Mutational analysis of a minibinder against an AraC/XylS-type domain

The target was an HTH araC/xylS-type domain-containing protein from a Clostridiales bacterium. Its binding site comprised a helical surface and the loops and helical turns near its C-terminus.

Target sequence: MRTALSRCINNINEKYKENLTARDMADRFNISYSYFSRMFKRLTGRSFCQYLNSIRIAEAEKLLVTTDMTITAIAMETGFCDTCHLIVKFKEEKGTTPMGFRKTYAQDNQVNRFLDAE

Starting minibinder, 75 residues: MSILELMENSEGNMIITAELEDGIWTVLARTNSGFEIVELTEKELKRLIRELLSNGYKVFLFRKGDRIRVFVKKQ

Here is the predicted structure of the unmutated complex.
């Protein structure tokens, strides 16, 4: 079960920018859509769509912190259909807009406090 | 593959998420070329972060409770 989940996660990591669906994954594993959807939610706690969006949000988070890319460019790079879709899903997941996240995290890098806290 | 090797083999930046439970950090590191999942003690996690810094990467770390997000940028 964990091996199958790891292979599914690897596929999502490689293809999250594409129009990847739970149906595609069920077909790839040669099981019914209904069984795949139930199994995936049981093992991850999320629907396939919710999980895919969480990966896209994690990538957006990385780009927000590590680059000066515009929010529009980040939406395109991470597989969101437009800037509004990224903003809505980002706020649902992170509790703040992409712009607000960048402003907050750029000002409070805690790496030295973490290393020094022994 | 180690997390340092994952970063070295990548052309892009890396995101690390870690969650603490019962004294052990479950660490997921991801780049555009792959990912690694490992369990680390806090001492081992700090060593990893120090290694990333010593290799010239920019490291941003944000902690909220038992969760840490680390963003690693190539120079």
């Amino acid at each position: 079960m964990r091996t199958a989940l790891s292979r599914c996660i690897n596929n999502i990591n490689e293809k999250y920018k594409e129009n990847l669906t739970a149906r595609d994954m069920a077909d790839r594993f040669n099981i019914s859509y209904s069984y795949f959807s139930r199994m995936f939610k049981r093992l991850t706690g999320r629907s396939f769509c919710q999980y895919l969006n969480s990966i896209r949000i994690a990538e957006a988070e990385k780009l927000l912190v590590t680059t000066d890319m515009t929010i529009t460019a980040i939406a395109m790079e991470t597989g969101f259909c437009d800037t509004c879709h990224l903003i809505v899903k980002f706020k649902e997941e992170k509790g703040t807009t992409p712009m607000g996240f960048r402003k907050t995290y750029a000002q409070d890098n805690q790496v030295n406090r973490f290393l020094d806290a022994e | 593959m180690s997390i340092l090797e994952l970063m070295e083999n990548s052309e892009g930046n890396m995101i690390i998420t870690a969650e603490l439970e019962d004294g052990i950090w479950t660490v997921l590191a991801r780049t555009n070329s792959g990912f690694e999942i490992v369990e680390l003690t806090e001492k081992e996690l700090k060593r990893l972060i120090r290694e990333l810094l010593s290799n010239g990467y920019k490291v941003f770390l944000f902690r909220k409770g038992d969760r840490i997000r680390v963003f690693v940028k190539k120079q």

The structures were computed and every binding outcome was inferred from them; nothing was measured. Each round mutated the best design so far, called the template, and mutations were carried forward only where stated. Mutated residues belong to the binder, and the partners they touched belong to the target.

1. The first round combined F35->V, L61->V and K73->V. L61, on strand 4, made backbone hydrogen bonds to target N109 and Q110 and lay against V111 and F114. K73 bonded to the T66 backbone, and F35 had no regular partner. The predicted effect was neither stronger nor weaker binding. The variant could not be placed reliably, leaving its contacts unknown.

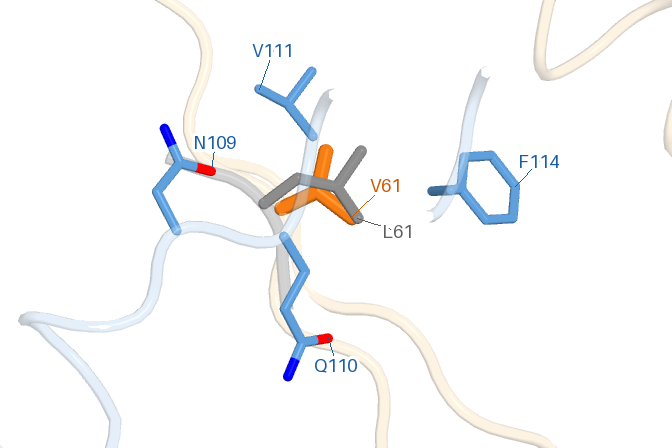
L61->V is shown with target N109, Q110, V111 and F114, with the old side chain gray, the new one orange and the target blue. The close-ups each come from a single predicted structure, whose polar contacts are dashed; the text goes by what most predictions agree on, which may be fewer bonds.

2. N32->D changed a loop residue without a target partner, and I68->L a strand 5 residue resting on F114. Relative to the template, they gave an equivalent binder in the prediction. L68 still met F114, suggesting that either aliphatic isomer suited the ring. Elsewhere, binder R30 and F35 gained contacts, while binder R67 approached the like-charged target R46.

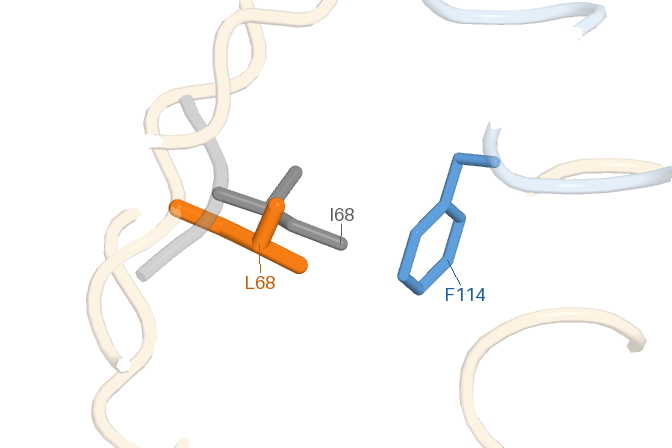
I68->L is shown beside target F114.

3. K46->E, L53->N and L61->F were made together. On helix 2, K46 bonded to the F114 backbone and lay along F114 and L115, while L53 grazed V111 and L115; L61 adjoined the same patch. Versus the template, the variant was predicted to be the weaker binder. No dependable pose emerged, but polar groups may have suited this hydrophobic patch poorly, or phenylalanine may have crowded it.

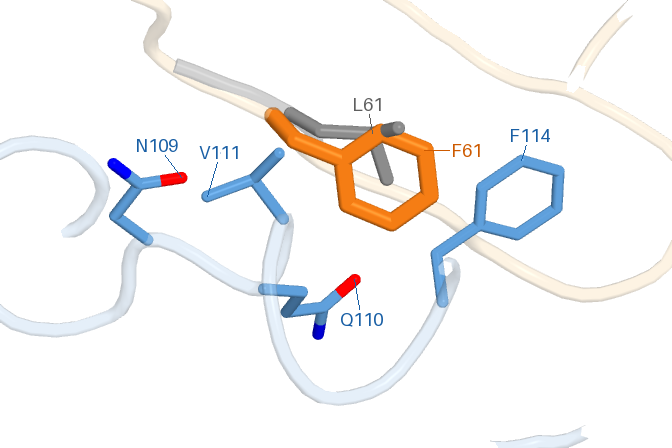
L61->F is overlaid on the template's pose near target N109, Q110, V111 and F114.

4. This round introduced L53->V, V72->D and K73->R. L53 skirted V111 and L115, V72 had no lasting contact, and K73 engaged T66. The expected effect was weaker binding. The pose was uncertain, though aspartate, a poor strand former, may have destabilized strand 5.

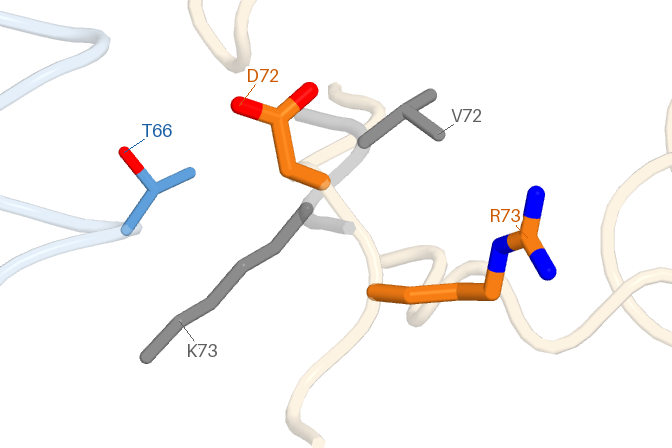
K73->R and V72->D are overlaid on the template's pose near target T66.

5. N13->S accompanied T17->Q and L48->S. Only binder N13, on strand 1, touched the target, hydrogen bonding to K62 and T66. The mutations made a better predicted binder, which became the template. S13 bonded to K62 but left T66, and binder I15 gained contact with E59. The smaller side chain may have let the strand settle, although its effect was not isolated.

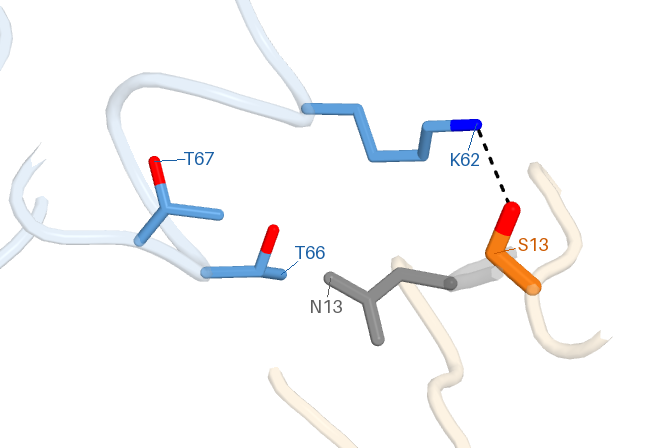
N13->S is shown with target K62, T66 and T67.

6. K58->R altered a strand 4 residue with no consistent partner, and K73->V replaced the lysine bonded to the T66 backbone. The variant was computed to be the stronger binder, and both mutations were kept. V73 lay against T66 without the hydrogen bond, and R58 brushed T66. Valine suits both a strand and threonine's methyl group, but K73->V had appeared without gain in round 1, so the accompanying mutations probably mattered.

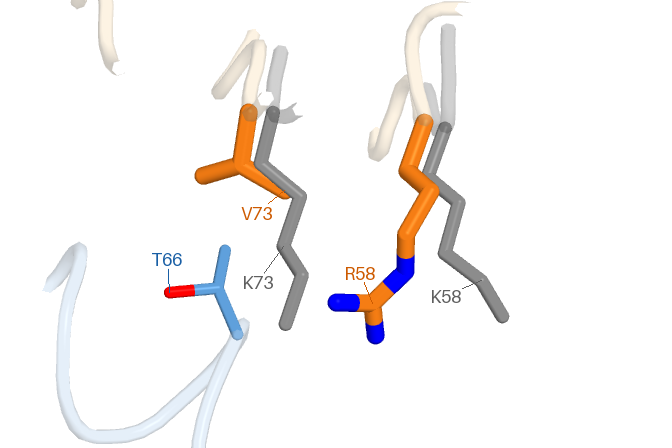
K73->V and K58->R are shown around target T66.

7. I49->F, R58->L and L61->A came next. I49, on helix 2, touched F114 and L115, R58 brushed T66, and L61 covered Q110, V111 and F114. The modelled effect was weaker binding. F49 kept its partners and L58 had none. A61 retained the backbone bonds and V111 but lost packing against Q110 and F114, suggesting that backbone pairing could not replace side-chain bulk.

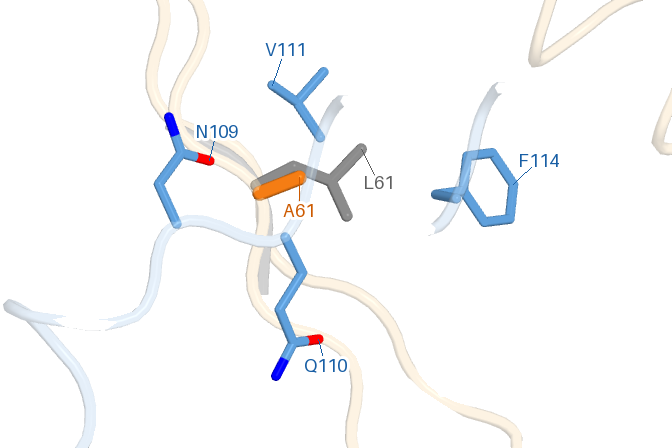
L61->A is shown with target N109, Q110, V111 and F114.

8. L6->H and E11->D, both outside the interface, accompanied R69->K on strand 5. R69 lay against E61 and formed a salt bridge with it, close to the like-charged K94. Relative to the template, this made a better binder by prediction, and all three were retained. K69 kept the bridge with less packing and remained near K94, so the contacts did not explain the gain.

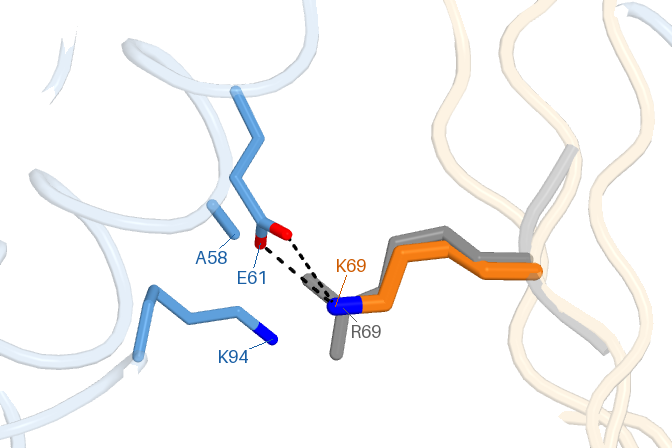
R69->K is shown with target A58, E61 and K94.

9. This round combined I15->E, R30->Y and R50->W. I15 sat against A58, E59 and K62, R30 on strand 2 met target N13 and I55, and R50 on helix 2 bonded to the L115 backbone. The variant was predicted to be by far the weaker binder. E15 and Y30 lost their contacts, and W50 only grazed L115. Repulsion between binder E15 and target E59 may have compounded the lost packing and hydrogen bond.

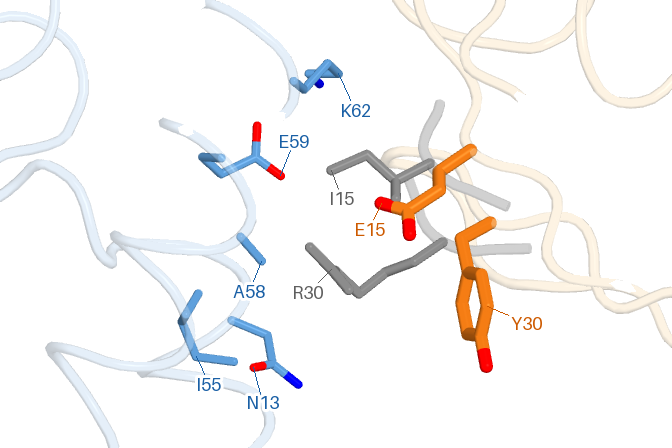
I15->E and R30->Y are shown with target N13, I55, A58, E59 and K62.

10. E21->S and L28->A changed strand residues without target partners, while I68->M replaced a residue that now scarcely reached F114. The computed effect was stronger binding, and the variant became the template. M68 made steady contact with F114, plausibly because the longer, flexible methionine reached the ring more easily. The other two mutations may also have contributed.

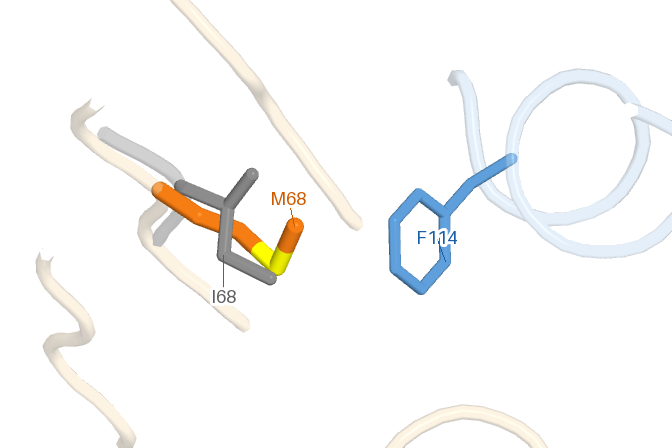
I68->M is shown beside target F114.

11. R50->Y replaced the arginine bonded to the L115 backbone, and L61->R the leucine against Q110, V111 and F114. Together they made a much poorer predicted binder than the template. No reliable pose was obtained. Burying a charge among hydrophobic residues was a plausible cause, as was losing the arginine's hydrogen bond.

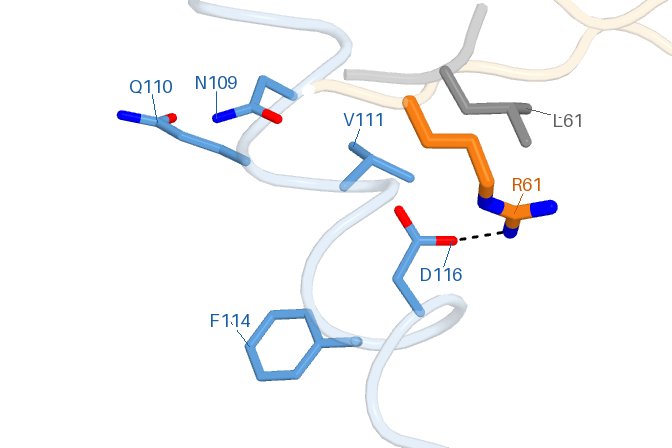
L61->R is shown with target N109, Q110, V111, F114 and D116.

12. I15->T, R63->Y and K69->R were combined. I15 touched A58, E59 and K62, the R63 backbone on strand 4 bonded to Q110, and K69 paired with E61. The variant was expected to be much the weaker binder. Y63 and R69 kept those bonds and added packing, whereas T15 retained only a glancing contact with K62. The loss at position 15 was the likeliest visible cause, though reversing the round 8 mutation could also have counted.

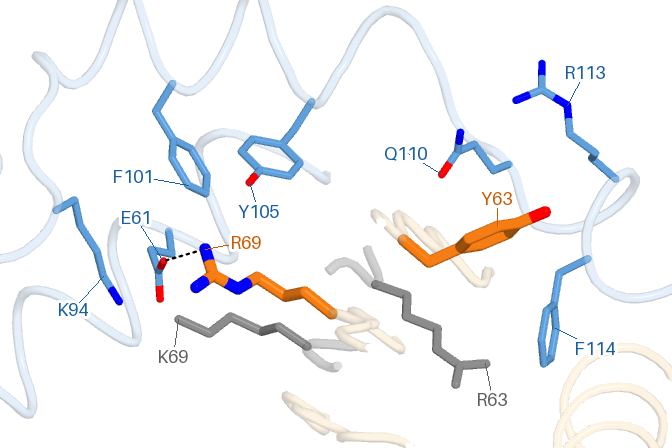
K69->R and R63->Y are shown with target residues including E61, K94, Q110 and F114.

13. K46->L, F62->M and F71->M followed. K46 bonded to the F114 and A117 backbones, F62 on strand 4 nestled among V65, Y105, A106, D108 and N109, and F71 on strand 5 covered E61, K62 and V65. The predicted effect was far weaker binding. The pose was unresolved, but leucine cannot donate side-chain hydrogen bonds, and methionines probably covered the surface around V65 less well than flat rings.

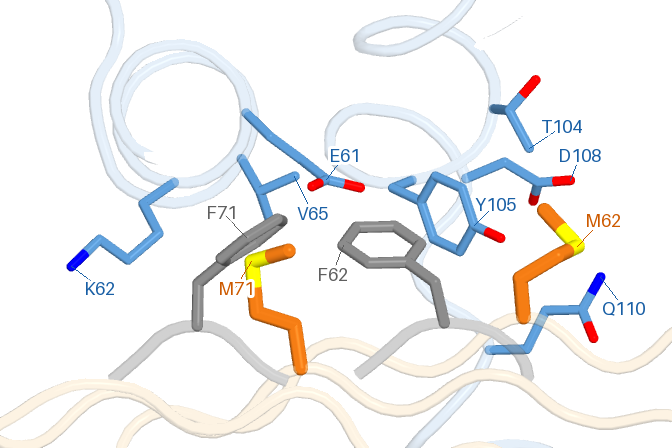
F62->M and F71->M are shown with target residues including E61, K62, V65 and Y105.

14. M1->P, N9->E and K74->P affected the terminal loops and helix 1, at positions with no persistent target contact. Relative to the template, they made an equivalent binder in the model and were not kept. The new residues also stayed off the target, which probably explained the tolerance.

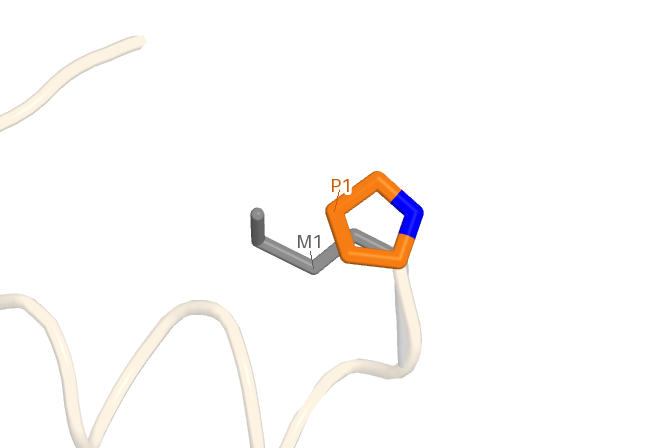
M1->P is shown with no target residue near enough to draw.

15. This round introduced T31->D, E42->Q and R58->E. T31 on strand 2 grazed target N13, E42 on helix 2 touched F114, and R58 by now bonded to the T66 backbone. The variant was computed to be the weaker binder by a wide margin. Q42 kept its contact, but D31 and E58 lost theirs, and binder R30, K46 and V73 each lost an interaction. Glutamate cannot donate a hydrogen bond to a backbone carbonyl, which may have helped loosen the interface.

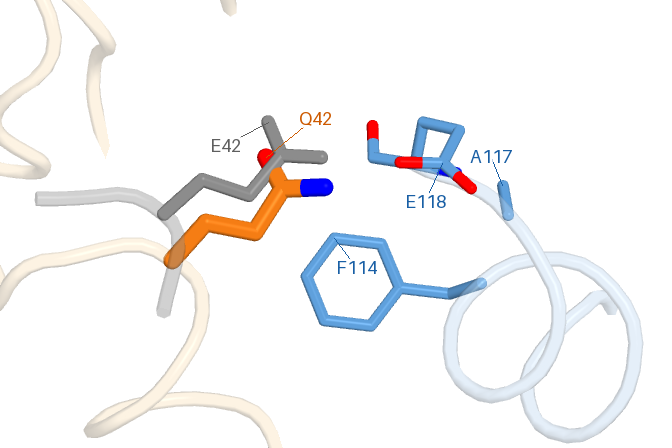
E42->Q is shown with target F114, A117 and E118.

16. N32->R, F62->N and V73->E were made together. N32 lightly touched target N13 and E14, F62 lay between V65 and the segment around Y105, and V73 met K62 and T66. The mutations made a far poorer predicted binder. R32 remained peripheral, N62 kept only Y105 and E73 only T66, while binder I15 and R30 also lost contacts. Replacing hydrophobic side chains with polar ones probably eroded the packing.

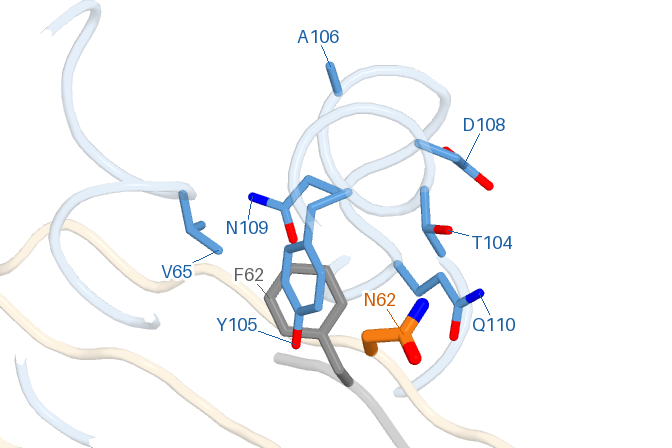
F62->N is shown with target residues including V65, Y105, A106, D108 and N109.

The best design was the round 10 variant, predicted to bind far better than the start. It carried N13->S, T17->Q, L48->S, K58->R, K73->V, L6->H, E11->D, R69->K, E21->S, L28->A and I68->M.

Final sequence: MSILEHMENSDGSMIIQAELSDGIWTVAARTNSGFEIVELTEKELKRSIRELLSNGYRVFLFRKGDRMKVFVVKQ

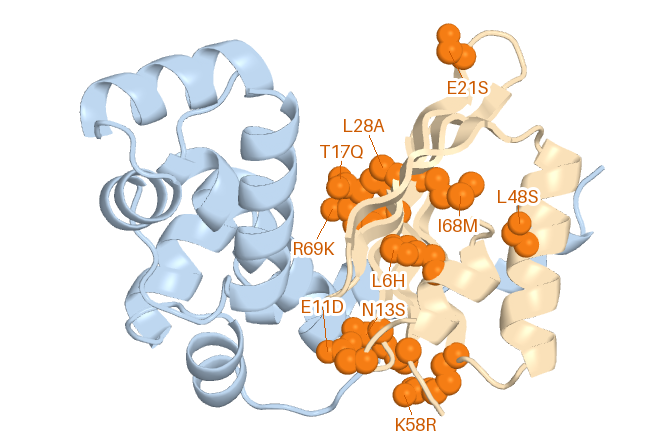
The final complex is shown with the target pale blue, the binder pale orange and the side chains that differ from the start as orange spheres.

The predictions favored a binder whose strand 4 backbone, at positions 59, 61 and 63, bonded to target N109 and Q110 between two hydrophobic patches. At target V111, F114 and L115, they favored a medium aliphatic side chain at binder position 61, supported by L45, I49 and M68, with K46 and R50 donating hydrogen bonds to the target backbone. Along the target helix from A58 to T66, they favored aromatic residues at binder positions 62 and 71 and branched hydrophobic ones at 15 and 73, bordered by a small polar residue at 13 and basic residues at 30, 58 and 69.

Because mutations always came in groups, these preferences remained inferences. The predictions disfavored variants with alanine, phenylalanine or arginine at binder position 61, polar residues at 15 or 62, aromatics at 50, or acidic residues at 46, 58, 72 or 73.